# Swap by swap: a minibinder against CheD

The starting design was a 63-residue helical minibinder set against a probable chemoreceptor glutamine deamidase, CheD, from Clostridia. All structures and outcomes here are model predictions, and experiments might show something different.

Target: MNKEIKVGIADMKIARREGVLITYALGSCIGISLYDPAIKLAALLHIMLPEAGSMSDMNVFKFADTGIHEMLRKMGAFGGVKRRYQCKIAGGAKMFDMKGAGGIGNIGERNIRSVEAIMMAEQIRILKKDVGLNYARTMLVDAEDGSVKIRTAGRPEIIL

Starting design: MKKERKEDLKEILMELLYELINDGDFSEDYIEFLFELASEDSDLLEIFMREYKNFRKAKRRKQ

The binder's first helix made most of the contacts. Its I12 lay against target M48 and L49, E15 hydrogen-bonded to target S28, and D8 and E11 formed salt bridges with target R110 and K94. From the second helix, Y30, F33 and L37 covered a hydrophobic patch formed by target I9, A10 and M48.

## Trial 1

Set against the starting design, the first incumbent, E11->A with Y30->R was predicted to bind far worse. Alanine gave up the salt bridge to target K94 and only grazed M98 and I107. Arginine lost the tyrosine's contact with target I9. Either loss could have mattered.

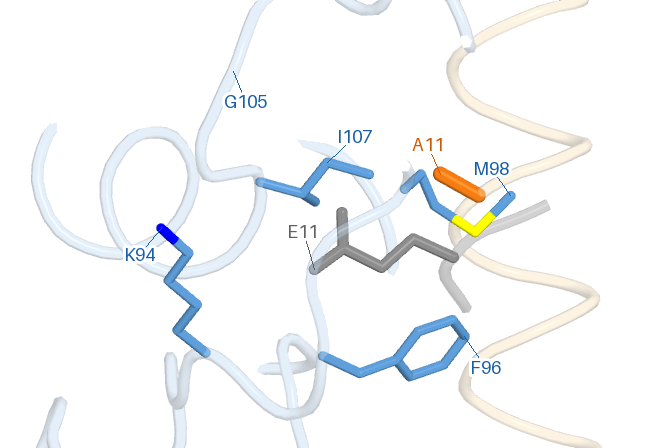
E11->A near target K94, M98 and I107, with the old side chain gray, the new one orange and target residues blue. In every panel, a dashed line is a polar contact in that particular model; the discussion ignores those that don't recur across predictions.

## Trial 2

The variant carrying Y18->F and Y30->S was predicted to bind more strongly and became the incumbent. Phenylalanine kept the contacts with target M95 and F96, a nonpolar surface that may have had little use for a hydroxyl. Serine made no lasting contact, so the tyrosine at position 30 appeared dispensable.

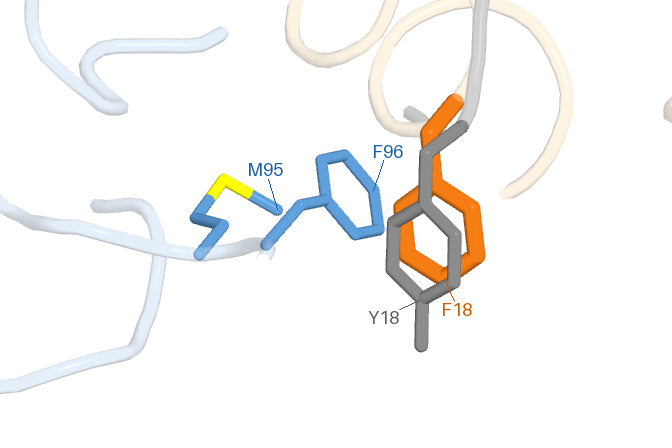
Y18->F beside target M95 and F96.

## Trial 3

With R5->V, E15->Y, L16->F and D25->I, expected binding fell sharply, and the binder could not be placed reliably. E15 had hydrogen-bonded to both the side chain and backbone of target S28, an arrangement a bulky ring would struggle to copy. The salt bridges from R5 to target E51 and from D25 to target K6 were also forfeited.

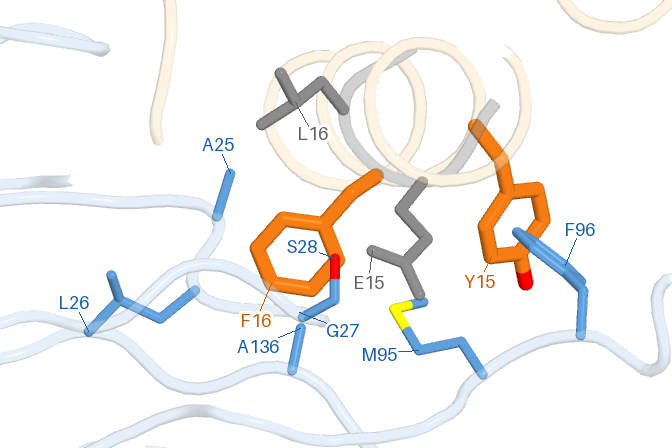
E15->Y and L16->F, overlaid on the earlier pose, near target A25, S28 and M95.

## Trial 4

Introducing L9->D, E15->N, D25->N and L37->Q greatly loosened predicted binding and left the pose uncertain. Asparagine, shorter than glutamate and uncharged, may have failed to reach target S28. Polar groups also replaced leucines that had faced the target's hydrophobic M48 and L49.

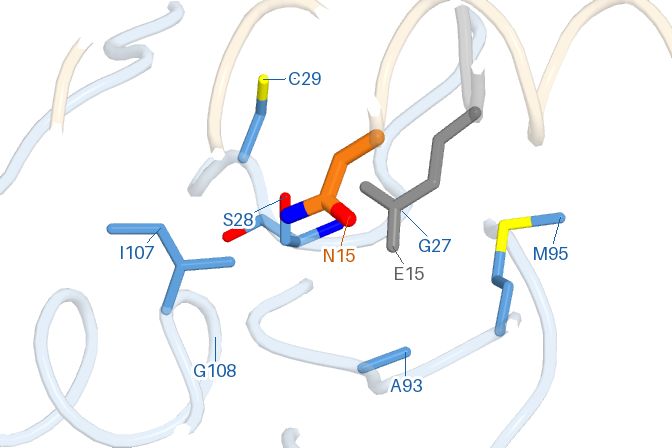
E15->N, overlaid on the earlier pose, near target G27, S28 and M95.

## Trial 5

Against the incumbent, R5->M, E11->Q, D25->E and L37->E together proved far inferior in predicted binding. Methionine traded target L49 and E51 for M55, glutamine lost target K94 and M98, and E37 exchanged contact with target M48 for a salt bridge to K62. E25 kept the aspartate's partners. The untouched E15 lost some packing against target G27 and S28, hinting at a shifted helix.

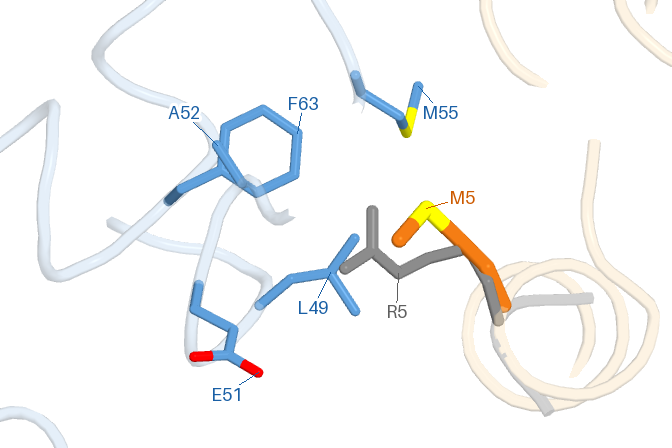
R5->M among target L49, E51, M55 and F63.

## Trial 6

The variant with R5->M, M14->K, E19->L and F26->G was computed to bind more strongly and took over as incumbent. This time M5 reached both target M55 and F63, while L19 offered a nonpolar partner to target A25 and A136. Neither K14 nor G26 held a steady contact. Better hydrophobic matching may explain the gain, though no swap was isolated. E11's salt bridge to target K94 disappeared, so it was apparently not essential.

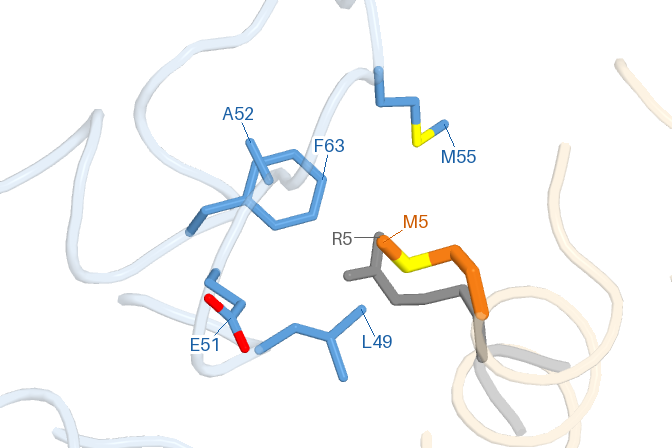
R5->M near target L49, M55 and F63.

## Trial 7

Once L9->M, E15->I, L19->I and L34->A were made, expected binding dropped steeply. M9 added contact with target M48, I19 kept the leucine's partners, and A34 lost only a glancing touch on target I9. The likeliest culprit was I15, which could not hydrogen-bond to target S28 through its side chain and retained only M95.

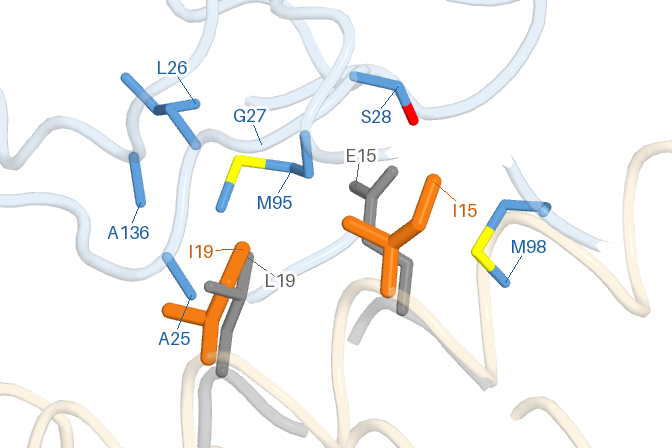
E15->I and L19->I near target A25, S28, M95 and A136.

## Trial 8

Together, K2->F, I12->M, L20->F and S30->G loosened predicted binding. The new side chains mostly touched more of the target: F2 met M55, M12 added S28 and C29, and F20 added I9. However, binder S27 lost its hydrogen bond to target K6, and glycine may have destabilized the second helix. The contacts alone did not explain the decline.

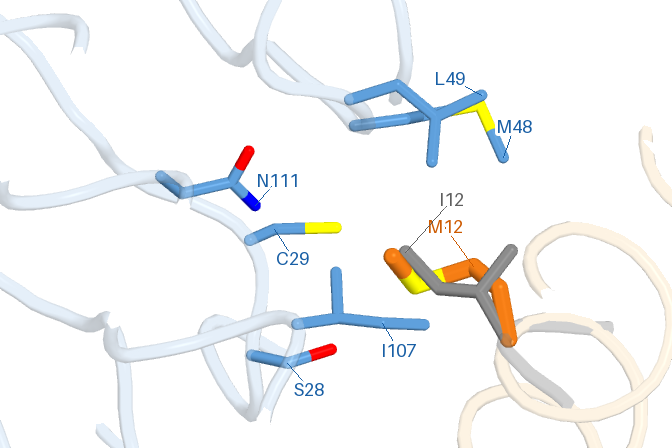
I12->M among target S28, C29, M48 and I107.

## Trial 9

Compared with the incumbent, D25->E with F35->Y was about level in predicted binding and was not kept. The longer acid only brushed target Y24, and position 35 made no steady contact with either ring. Binder S27 again lost its bond to target K6, here at no evident cost.

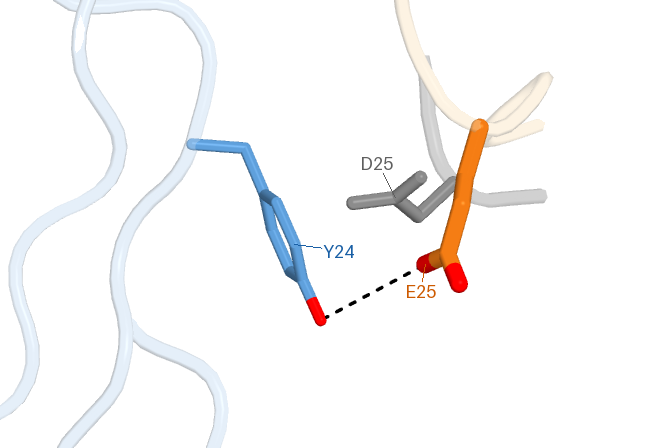
D25->E beside target Y24.

## Trial 10

The K2->I and D8->S variant was predicted to bind far less strongly, with no dependable pose. K2 had merely skimmed target S54, whereas D8 had paired with target R110 and rested against L49 and I107. Losing that charge pair was the more plausible cause.

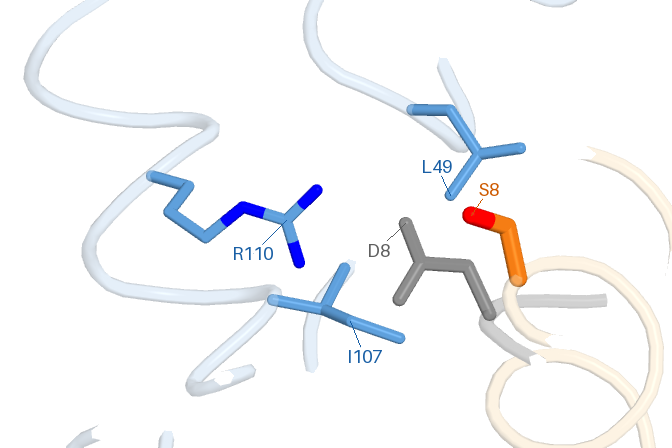
D8->S, overlaid on the earlier pose, near target L49, I107 and R110.

## Trial 11

With M5->F, D8->Y, D25->F and F33->R in place, expected binding decreased greatly and the placement became unreliable. The acid facing target R110 was again removed. F33 had covered target I9, A10 and M48, a greasy patch probably ill suited to arginine's charge.

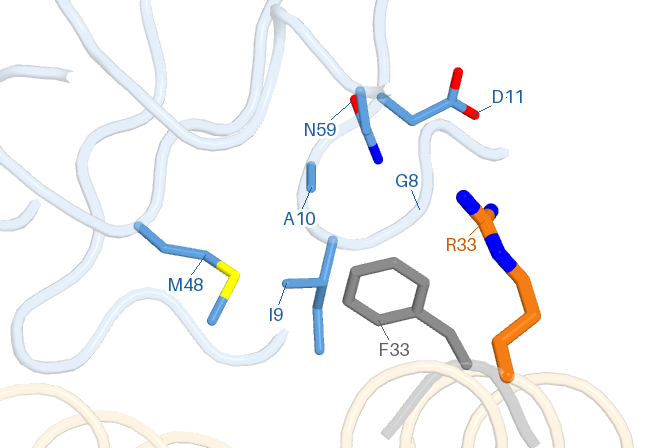
F33->R, overlaid on the earlier pose, near target I9, A10 and M48.

## Trial 12

Adding D25->E and S30->D tightened predicted binding, and this variant became the incumbent. Serine had hardly reached the target, but aspartate formed a salt bridge with target K6, lay against I9 and hydrogen-bonded to its backbone. E25 simply maintained contact with target Y24. Since D25->E had brought no gain in trial 9, D30 probably supplied the benefit.

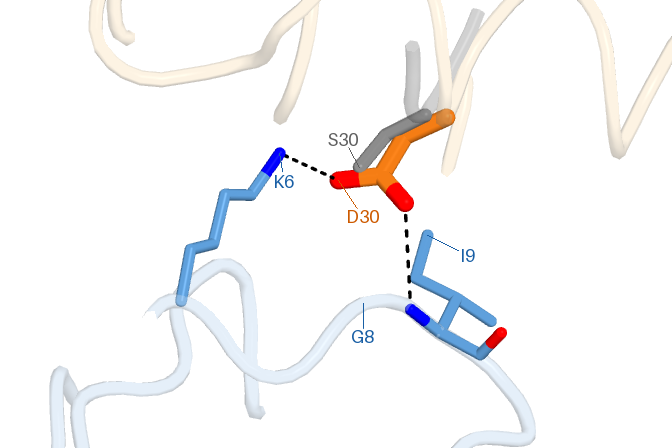
S30->D beside target K6, G8 and I9.

## Trial 13

Set against the new incumbent, D8->Q, E15->N, E25->K and S27->T gave far inferior predicted binding and no trustworthy pose. Neutral amides replaced the acids serving target R110 and S28. The loop also gained a positive charge in the region of target K6, which may have added repulsion.

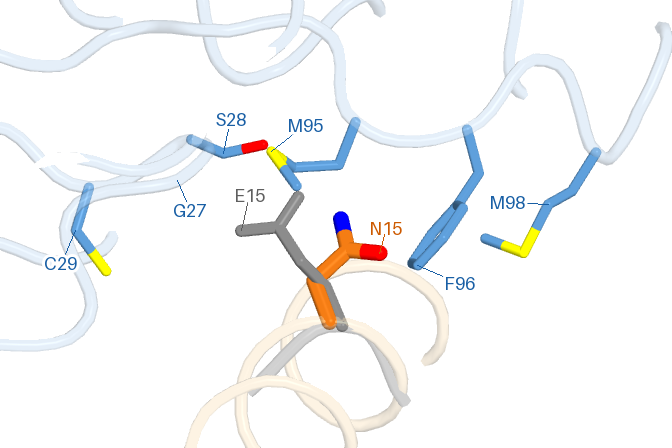
E15->N, overlaid on the earlier pose, near target S28, M95 and F96.

## Trial 14

The variant with D8->Y, E11->H, E15->D and D30->R was computed to bind much more weakly, and its position was unresolved. D15 kept the charge but shortened the reach toward target S28, while R30 put a like charge opposite target K6. With the partner of target R110 gone too, no single cause could be assigned.

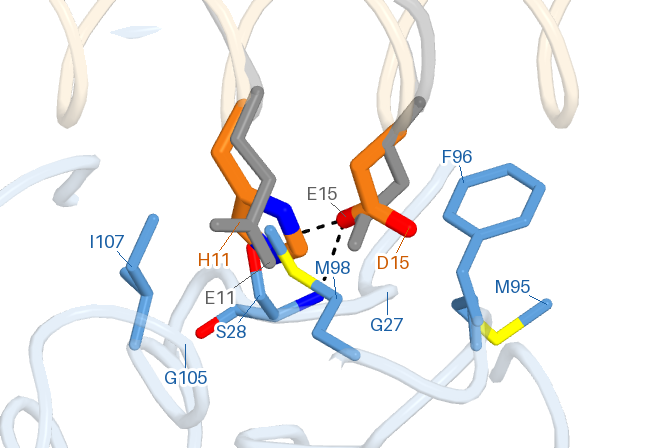
E15->D and E11->H near target S28, M95, M98 and I107.

## Trial 15

Once S27->M and L37->E were introduced, expected binding decreased. Methionine gave up the serine's hydrogen bond to target K6. Glutamate formed a salt bridge with target K62, as in trial 5, again in a losing variant. An exposed charge pair may have been worth less than leucine's nonpolar contact.

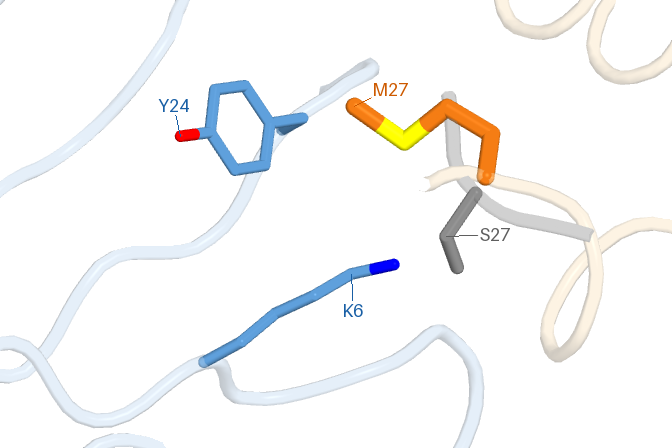
S27->M near target K6 and Y24.

## Trial 16

Built into the incumbent, D8->F and L19->W loosened predicted binding severely. F8 touched target L49, I104, I107 and R110 but could form no salt bridge, and W19 traded target A25 for M95. Binder E11 and I12 lost target I107, and M5 lost target F63, suggesting that the large rings displaced the helix.

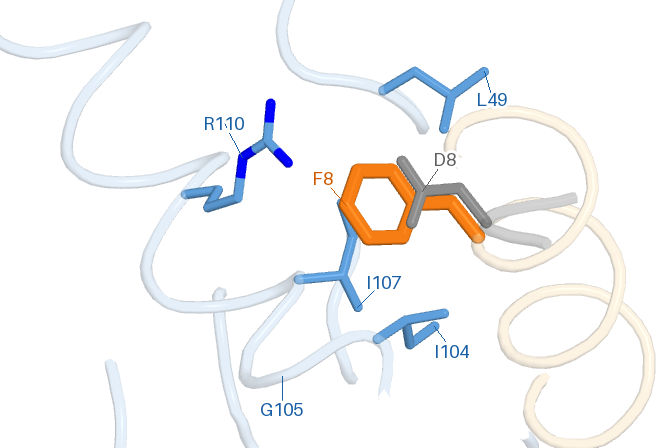
D8->F among target L49, I104, I107 and R110.

## Trial 17

Against the incumbent, I12->P with E15->N was far inferior in predicted binding, and no reliable pose emerged. I12 had sat between target M48 and I107, and a proline there would be expected to disrupt the main binding helix. Asparagine again removed the glutamate that bonded to target S28.

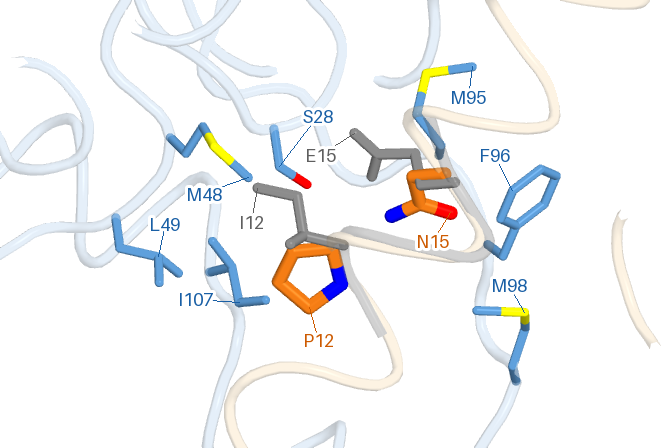
E15->N and I12->P, overlaid on the earlier pose, near target S28, M48 and I107.

## Trial 18

The M5->F, L9->F, E15->Y and F33->I variant was predicted to bind far less strongly and could not be confidently placed. Rings at positions 5, 9 and 15 may have crowded the first helix's binding face, besides costing the bonds to target S28. Isoleucine offered less surface than F33 to the patch around target I9 and M48.

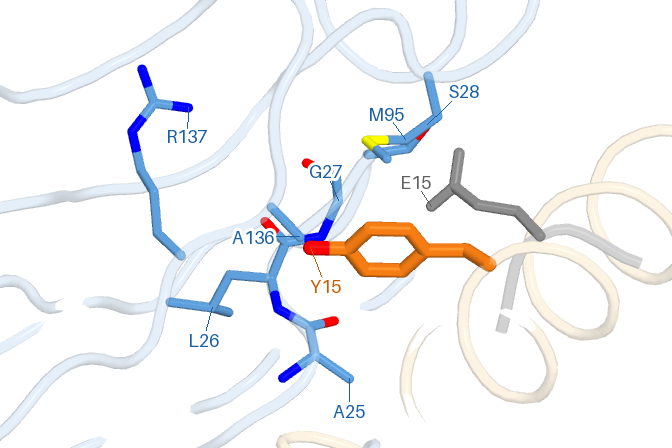
E15->Y, overlaid on the earlier pose, near target G27, S28 and M95.

## The final design

The best design came from trial 12, with a confidently modelled interface and far better predicted binding than the start. It carried R5->M, M14->K, Y18->F, E19->L, D25->E, F26->G and Y30->D.

Final design: MKKEMKEDLKEILKELLFLLINDGEGSEDDIEFLFELASEDSDLLEIFMREYKNFRKAKRRKQ

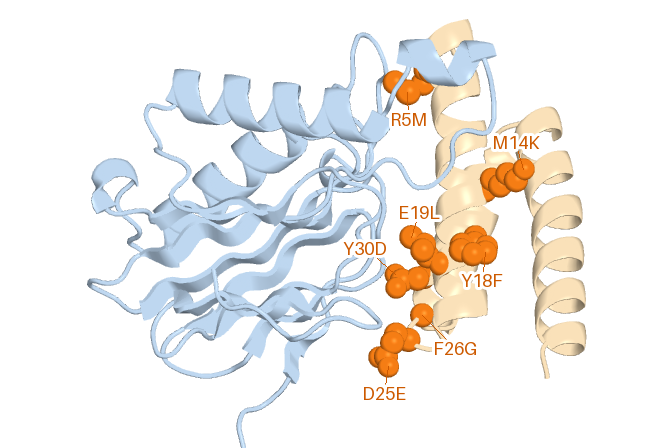
The whole final complex, with the target pale blue, the binder pale orange and side chains that differ from the start as orange spheres.

## What the target wanted

The predictions favored well-placed acids: D8 for target R110, E15 for target S28, and D30 for target K6 and the I9 backbone. Every variant that replaced D8 or E15 fared far worse, although those swaps always came with others.

Around them, the predictions favored nonpolar side chains: M5 against target M55 and F63, I12 between M48 and I107, F18 on F96, L19 over A25 and A136, and F33 on I9, A10 and M48. They argued against extra bulk at positions 8, 15 and 19, proline in the first helix, positive charge near target K6, and polar replacements for binder L37. Extra contacts alone did not guarantee better predicted binding.